Reshaping a minibinder against a Bacillus serine protease

The surface this binder covers on its target, a serine protease from Bacillus, runs from a largely hydrophobic helix near the start of the chain, across an exposed strand, to a neighboring patch of strands and loops. The 66-residue minibinder spans it with a long helix, a short strand and a trailing loop.

Target sequence: MKQIKIEQEELLKQFTEFIPWSGRHLVKLFELKSGLHPLGSGGLLKYKDRYFVLTNAHVIKDVEDKNDIRIPYMINDSQTHSMNIIDIKFNIPDDIAILEVNLDDNLNRSNYRFLDSSFIDINLKEYTDNTNILYLHGYPSGRTNIDEKNKEVDMETLPYCTFVAKYDDSIGSLLAIIDDEVIDEHQTTILTPVVSGMSGSFVYGYYLEEPKFKLIGVLTNWYITDKRLEIYPIQEFIDYIDQNCFSNN

Starting binder: FDPKKIVGDLTPDEFAEKMKEMNRQLRRRAREQSEELDRQGDWEKNQDRRRYRLGGPDDDFLDRER

Structure prediction before any mutation:
Amino acid sequence: MKQIKIEQEELLKQFTEFIPWSGRHLVKLFELKSGLHPLGSGGLLKYKDRYFVLTNAHVIKDVEDKNDIRIPYMINDSQTHSMNIIDIKFNIPDDIAILEVNLDDNLNRSNYRFLDSSFIDINLKEYTDNTNILYLHGYPSGRTNIDEKNKEVDMETLPYCTFVAKYDDSIGSLLAIIDDEVIDEHQTTILTPVVSGMSGSFVYGYYLEEPKFKLIGVLTNWYITDKRLEIYPIQEFIDYIDQNCFSNN
Amino acid sequence: FDPKKIVGDLTPDEFAEKMKEMNRQLRRRAREQSEELDRQGDWEKNQDRRRYRLGGPDDDFLDRER
Repeated sequence: MKQIKIEQEELLKQFTEFIPWSGRHLVKLFELKSGLHPLGSGGLLKYKDRYFVLTNAHVIKDVEDKNDIRIPYMINDSQTHSMNIIDIKFNIPDDIAILEVNLDDNLNRSNYRFLDSSFIDINLKEYTDNTNILYLHGYPSGRTNIDEKNKEVDMETLPYCTFVAKYDDSIGSLLAIIDDEVIDEHQTTILTPVVSGMSGSFVYGYYLEEPKFKLIGVLTNWYITDKRLEIYPIQEFIDYIDQNCFSNN
Repeated sequence: FDPKKIVGDLTPDEFAEKMKEMNRQLRRRAREQSEELDRQGDWEKNQDRRRYRLGGPDDDFLDRER
């Protein structure tokens, strides 16, 4: 067996440099009714020349009018828009939601980028058989502040690294370890992340034998008692898109 | 799970502590990057913290079409 040695500082450097890259593909979803209400997170994927926001059905299932969904972006350092959602498909039993968006001139001028599907790795079970680092980047529910008086939204992300605990064949998902300490250096209280706000976030694998990041799944759930994160395979999202967005019915 | 494949000859407890420290440092560096972009006034490029002004004359985020 080849011994793989990667120094902690080199890992930290690579993961730190990845934050702005992964952030370009990470969005926050809102519902606009009488006020603005946060829903969850989502990931931007380009697949077969179409543009999708991937998330979980439970993030959007209770929105009565899906036209009230807002996905913010900014251009010219000042102009706030919402992505133009042209179709929504979701499946509650599988907890999959796909929002197709139009990459119009305004969105194309933003700093958001749709992750190319060439970064996808469908070999999710290999991550359970090989020791890999998982990287996730999402919007925890406690870090979104809406100031209606001053007409501002302030949203902070959470990058997080962890490891695979196992692949659970009974649910078809990867289970990852979560440390119940998420330390903000300015707080005296240790807070456990609220997964529901981070549902829909992309999860990347970092494969030690081939040091690079690949998209492997979507963060869906959190098991408090077991201290596990549930990661749904990206291939299930791709299969759902192929079946529901490209079929001739 | 084998932490020695990742960082050499660490015990499980040593490895767990290294990962907690890595996450602490990752958050610190993310905040430093975010604060530097804020000082530069470059809110659009801040990938760790996003701030949106709502309801400006050129904005469509709050527009309703009903």

Every structure and binding outcome here is computed rather than measured. Each variant is built on the running best, initially the starting binder, and compared with it. Changes always refer to binder residues.

How should the E21H variant rank against the running best?

Result: Level with it, by prediction. E21, on the binder's helix, only grazes target Q8, and histidine finds no lasting partner. A position so little involved probably has little use for its charge. The change is not kept.

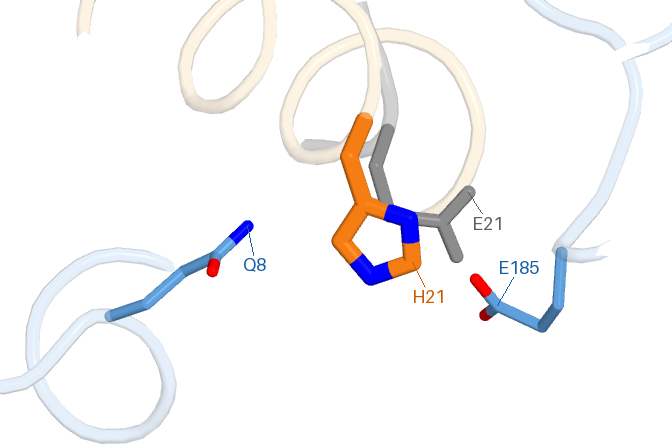
E21H near target Q8 and E185, with the old side chain in gray, the new one in orange and target residues in blue. Dashes in these pictures mark polar contacts in a single prediction; some don't hold up in repeat predictions, and the text doesn't count them.

Could R49H+R66G give the binder a tighter hold?

Result: No, the predicted hold stays similar. On the binder's strand, R49 forms a salt bridge with target D154. Histidine gives that up but rests against D154 and hydrogen bonds to target E156, which may compensate. Binder position 66, at the tail's tip, has no stable contact either way. Neither change is kept.

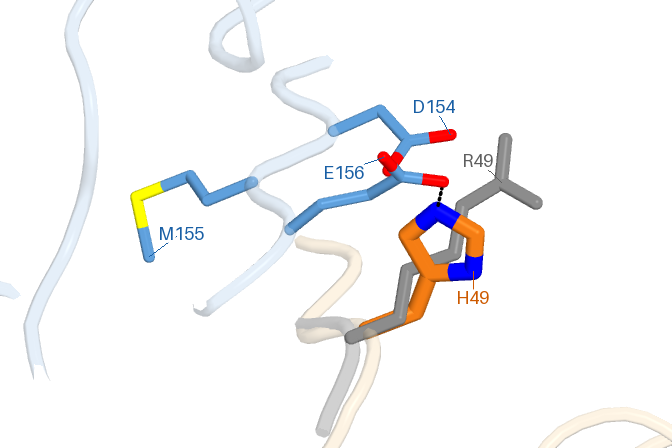
R49H beside target D154, M155 and E156.

Should D9H go into the affinity-maturation round?

Result: Optional; modelled binding seems unaffected. D9, in the binder's opening loop, has no settled contact, and histidine merely brushes target Q3 and I4. The salt bridge from binder R29 to target E9 disappears without evident cost. D9 stays.

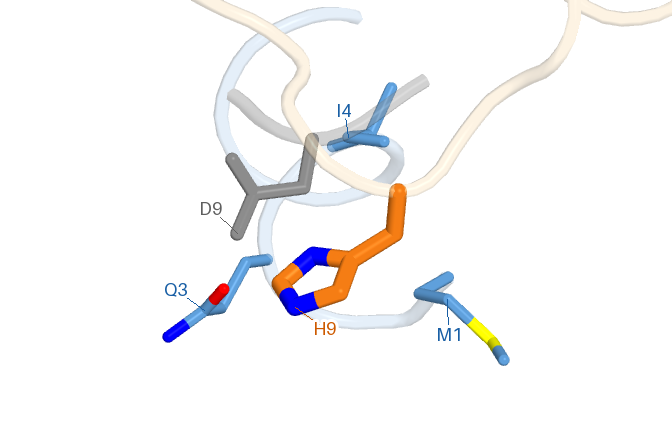
D9H near target M1, Q3 and I4.

How is binding affected by R27E?

Result: It isn't, really, in the prediction. On the binder's helix, R27 pairs with target E156, hydrogen bonds to the backbone of target T157 and lies against L158 and P159, but sits close to the target's positive R143. Glutamate reverses the situation, pairing with R143 while approaching the negative E156. Either charge meets both attraction and repulsion here, which may explain the tie. R27 stays.

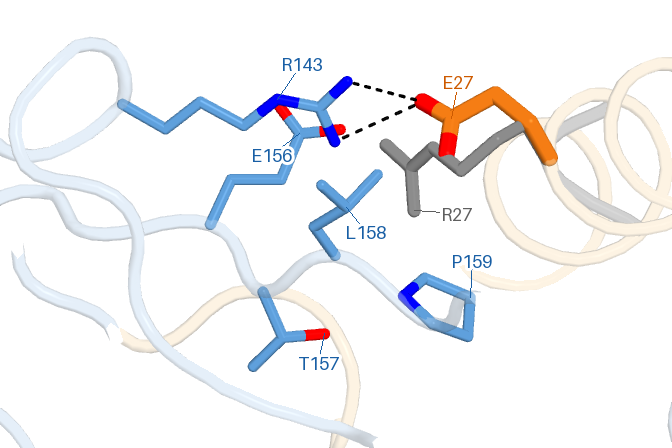
R27E among target R143, E156, T157, L158 and P159.

Where should D48Y rank against the running best?

Result: Above it in predicted binding. D48, in the loop just before the binder's strand, hydrogen bonds to target T157 but puts a negative charge near target E156. Tyrosine keeps the backbone bonds to T157, gives up the side-chain one and settles against target I19 and P20. Covering these nonpolar residues with a ring while removing the repulsion plausibly accounts for the gain. D48Y joins the running best.

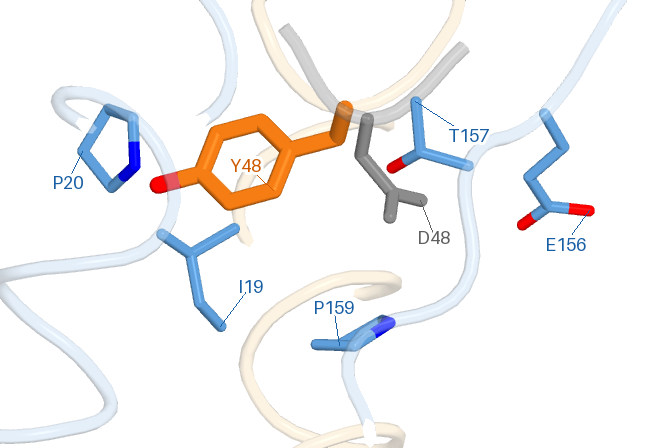
D48Y with target I19, P20, E156 and T157.

Could Y48R tighten the binder's hold?

Result: No, the predicted hold is looser. Arginine retains the backbone pairing with target T157 and contact with I19, and adds salt bridges to target E156 and E185. However, it leaves target P20 and approaches the positive R143. New charge pairs in this mixed patch apparently cannot replace the ring's fit. Y48 stays.

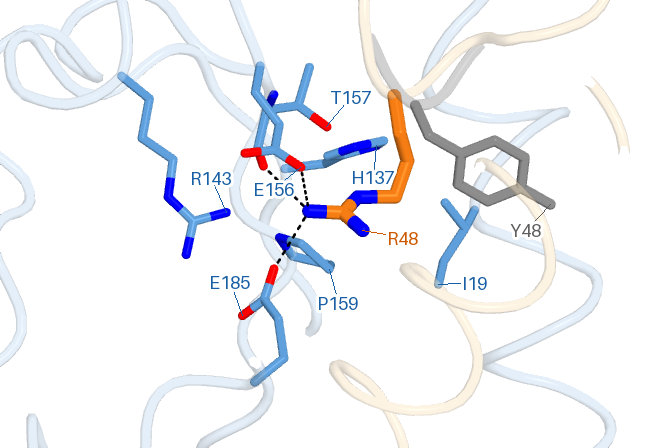
Y48R with target I19, R143, E156, T157 and E185.

Does M22S belong in the affinity-maturation round?

Result: Optional; predicted binding seems unchanged. M22 reaches from the binder's helix to target L11, L12 and F15, whereas serine hydrogen bonds to target Q8. Binder Y48 also loses touch with target I19 and P20. So much lost hydrophobic contact would usually carry a cost, and the contacts do not readily explain the tie. M22 stays.

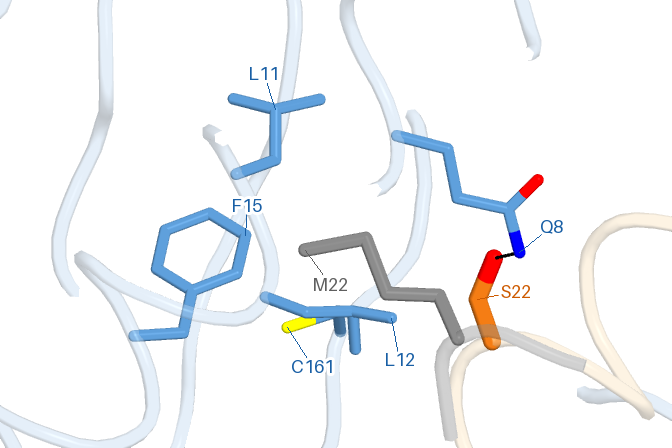
M22S facing target Q8, L11, L12 and F15.

What does F1W+R27A do to binding?

Result: Little, according to the prediction. At the binder's first position, tryptophan keeps phenylalanine's contact with target F163, extends to A165 and I177, and pairs with the A165 backbone. On the binder's helix, alanine loses arginine's contacts with target L158, P159 and I183. Gain and loss may cancel, or neither may matter much. Both changes are left behind.

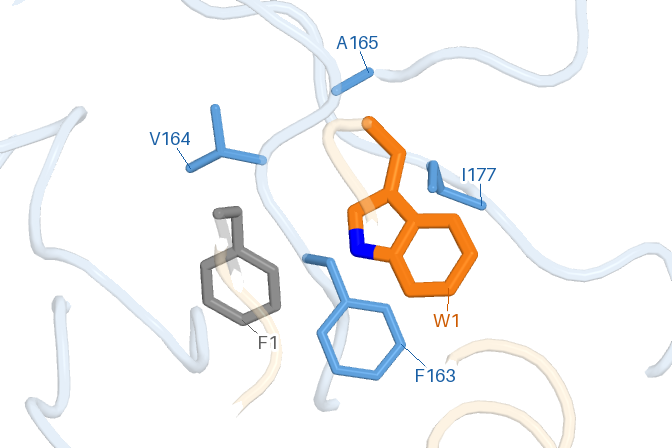
F1W near target F163, A165 and I177, with the old binder overlaid on the new pose.

How should D59S rank against the running best?

Result: Above it, as modelled. In the binder's trailing loop, D59 touches target Q79 and T80 and hydrogen bonds to the T80 backbone. Serine keeps the T80 interactions and lets go of Q79. A small, neutral side chain may be easier to seat here than a carboxylate, which prefers water, though the contacts show no clear cause. D59S is carried forward alongside D48Y.

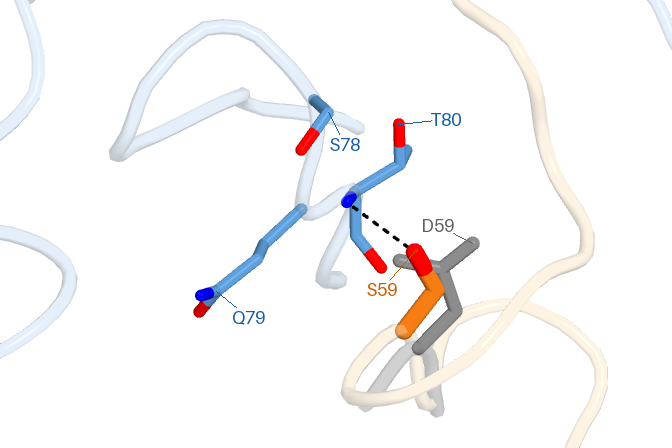
D59S beside target S78, Q79 and T80.

Could R50T strengthen the hold on the target?

Result: No, the computed hold is much the same. From the binder's strand, R50 hydrogen bonds to target G23, N111 and Y139 and lies against Y112 and M155. Threonine retains only the backbone pairing with M155. That pairing may be what counts, or new contacts from binder W43 to target I75, N76 and N111 may compensate. R50 stays.

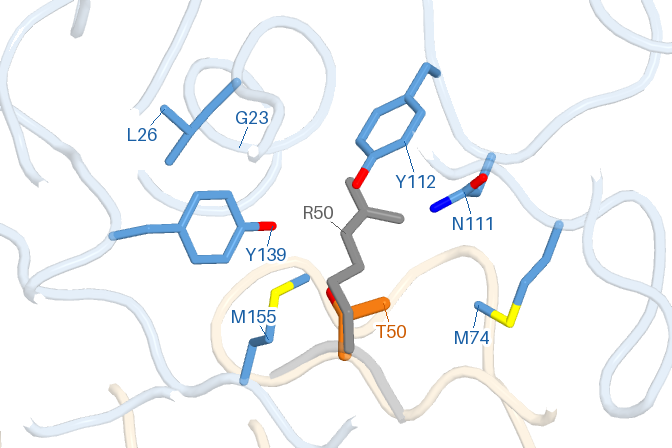
R50T among target G23, N111, Y112, Y139 and M155.

Should I6P be included in affinity maturation?

Result: Optional; it seems neutral for predicted binding. In the binder's opening loop, I6 skims target I4, K5 and I6, while proline rests on target K5. Binder D2 and P3 gain backbone hydrogen bonds around target Q8 and E9, but binder R29 loses its salt bridge to E9, perhaps an even trade. The isoleucine stays.

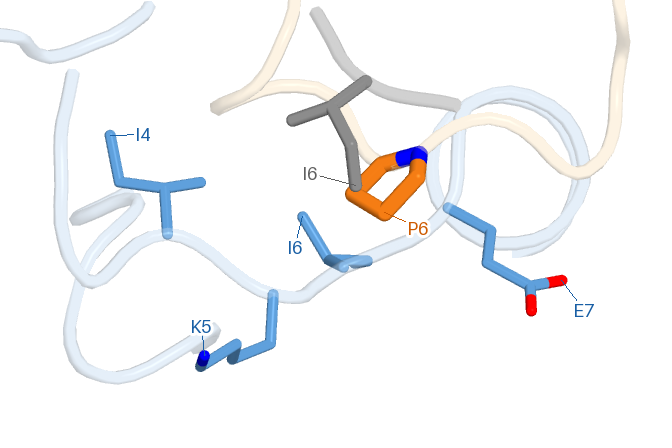
Binder change I6P next to target I4, K5, I6 and E7.

How is binding affected by Y48R+Y52R?

Result: Negatively, in the prediction. Binder R48 again loses target P20 and nears R143. On the binder's strand, Y52 nestles among target P72, Y73, M74, T80, V153 and M155. Arginine loses P72, Y73 and T80 and hydrogen bonds to target Y139 instead of Y112. A charge seems ill suited to this largely nonpolar site, but Y48R was unfavorable alone, so the effect of Y52R is unknown. Both tyrosines stay.

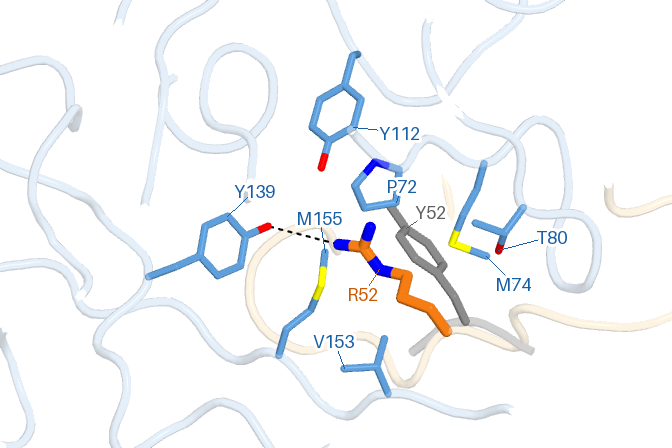
Y52R among target P72, M74, T80, Y112, Y139, V153 and M155.

Where does D63E rank against the running best?

Result: Level with it in modelled binding. This residue in the binder's trailing loop hydrogen bonds to target R70 through its backbone, before and after. Lengthening the side chain while keeping its charge probably alters little that the target encounters. D63 stays.

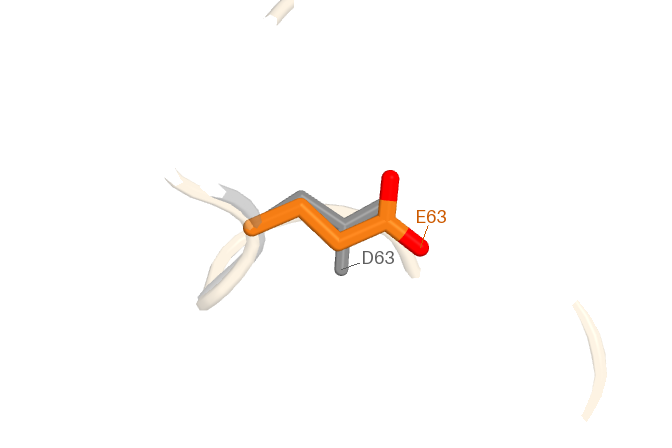
D63E, with no target residue near enough to be drawn.

Could V7N give the binder a firmer grip?

Result: No, the expected grip stays similar. V7, in the binder's opening loop, makes only glancing contact with target I4, and the more polar asparagine makes none that persists. There seems to have been little to lose. V7 stays.

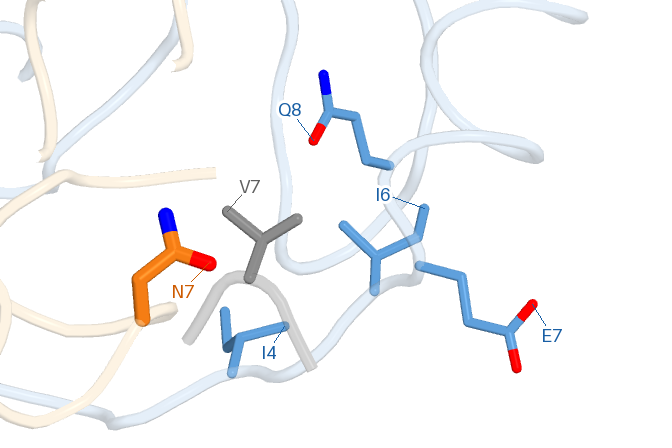
V7N near target I4, I6, E7 and Q8.

Should Y52F go into the affinity-maturation round?

Result: Optional; computed binding seems unaffected. Removing the hydroxyl costs the hydrogen bond to target Y112, but the ring remains among target P72, M74, T80, V153 and M155, trading Y73 for F30. Backbone pairing with V153 also survives, so the hydroxyl appears dispensable. Y52 stays.

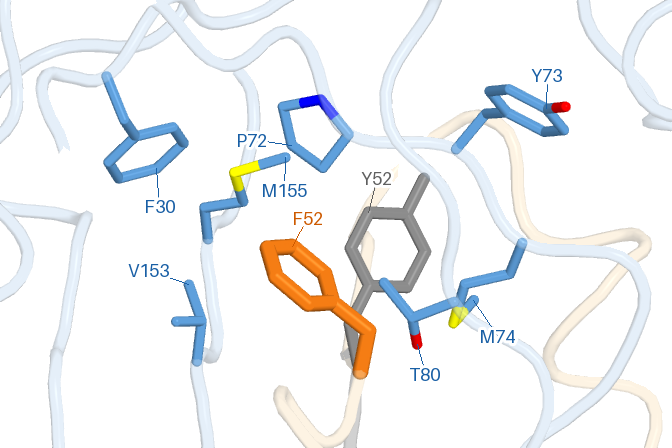
Y52F among target F30, P72, M74, T80, V153 and M155.

How does binding respond to Y52I?

Result: It hardly does, by prediction. Isoleucine loses tyrosine's side-chain contacts with target Y73, Y112 and V153, yet still meets P72, M74, T80 and M155 and pairs with the V153 backbone. Together with Y52F, this suggests that a hydrophobic side chain suffices, with or without a ring. The running best is unchanged.

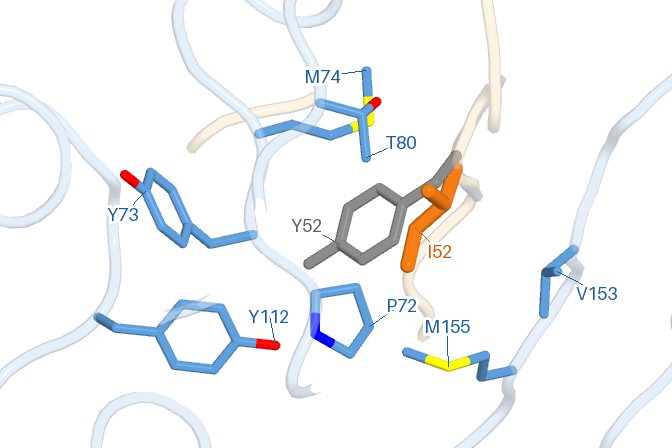
Y52I among target P72, M74, T80, Y112, V153 and M155.

How should L26Y+Y48T rank against the running best?

Result: Below it in predicted binding. On the binder's helix, L26 fits against target L12, F15, T16, I19 and P159. The bulkier tyrosine leaves L12 and reaches target Y135, Y160 and C161. Threonine at binder position 48 keeps the backbone pairing with target T157 but loses I19 and P20. That loss fits the earlier results at 48, though L26Y could also contribute. Neither change is kept.

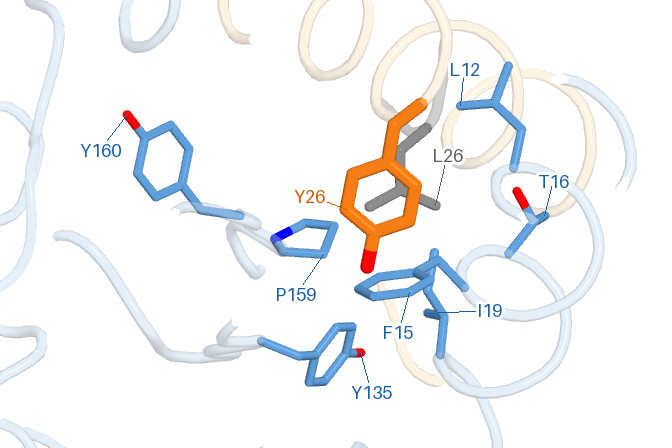
L26Y with target L12, F15, T16, I19, Y135, P159 and Y160.

Could K18S+N23S give the binder a tighter hold?

Result: Yes, the predicted hold is tighter. Both sit on the binder's helix. K18 only grazes target Q8, whereas S18 hydrogen bonds to it. S23 preserves asparagine's contacts with target Y160 and C161, including the hydrogen bond to the C161 backbone. The binder's F1, D2 and P3 also gain contacts around target Q8 and E9. Smaller side chains may let this region settle more closely, but neither change can be credited alone. Both are carried forward.

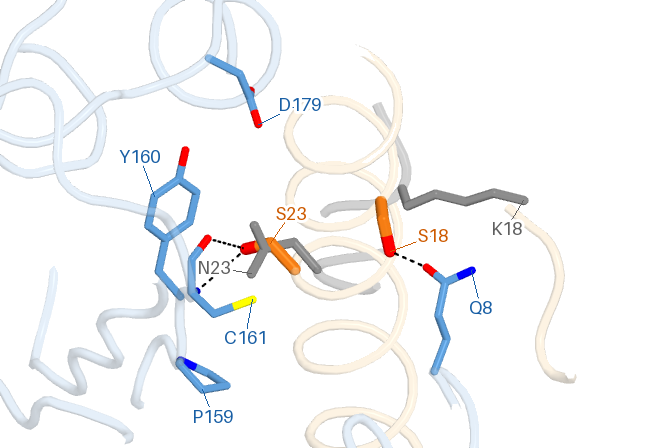
K18S+N23S with target Q8, P159, Y160, C161 and D179.

The best design overall is K18S+N23S+D48Y+D59S. It ranks far above the start in predicted binding, and its interface is modelled with confidence.

Final sequence: FDPKKIVGDLTPDEFAESMKEMSRQLRRRAREQSEELDRQGDWEKNQYRRRYRLGGPDSDFLDRER

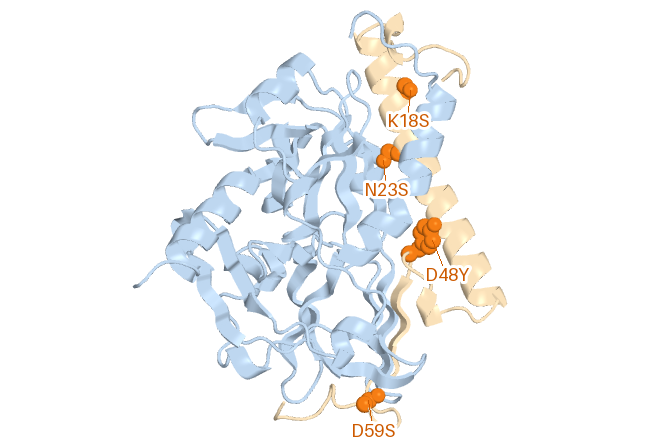
The whole final complex, with the target in pale blue, the binder in pale orange and side chains that differ from the start as orange spheres.

What does this target want from a binder? The predictions favor backbone pairing from binder positions 48, 50 and 52 to target T157, M155 and V153, supported by nonpolar packing. At 48 they favor tyrosine, lying over target I19 and P20. At 52, tyrosine, phenylalanine and isoleucine all serve. On the binder's helix, they favor keeping L26 against the target's hydrophobic helix, with serines together at 18 and 23 to meet target Q8 and C161. In the trailing loop they favor a small, neutral serine at 59 beside target T80, next to the contacts made by binder D60 and F61.

The predictions argue against aspartate or arginine at binder position 48, aspartate at 59, and the L26Y+Y48T combination. They offer little reward for changing the binder's opening loop or for adding salt bridges around target R143 and E156, where a charge that attracts one neighbor tends to repel the other.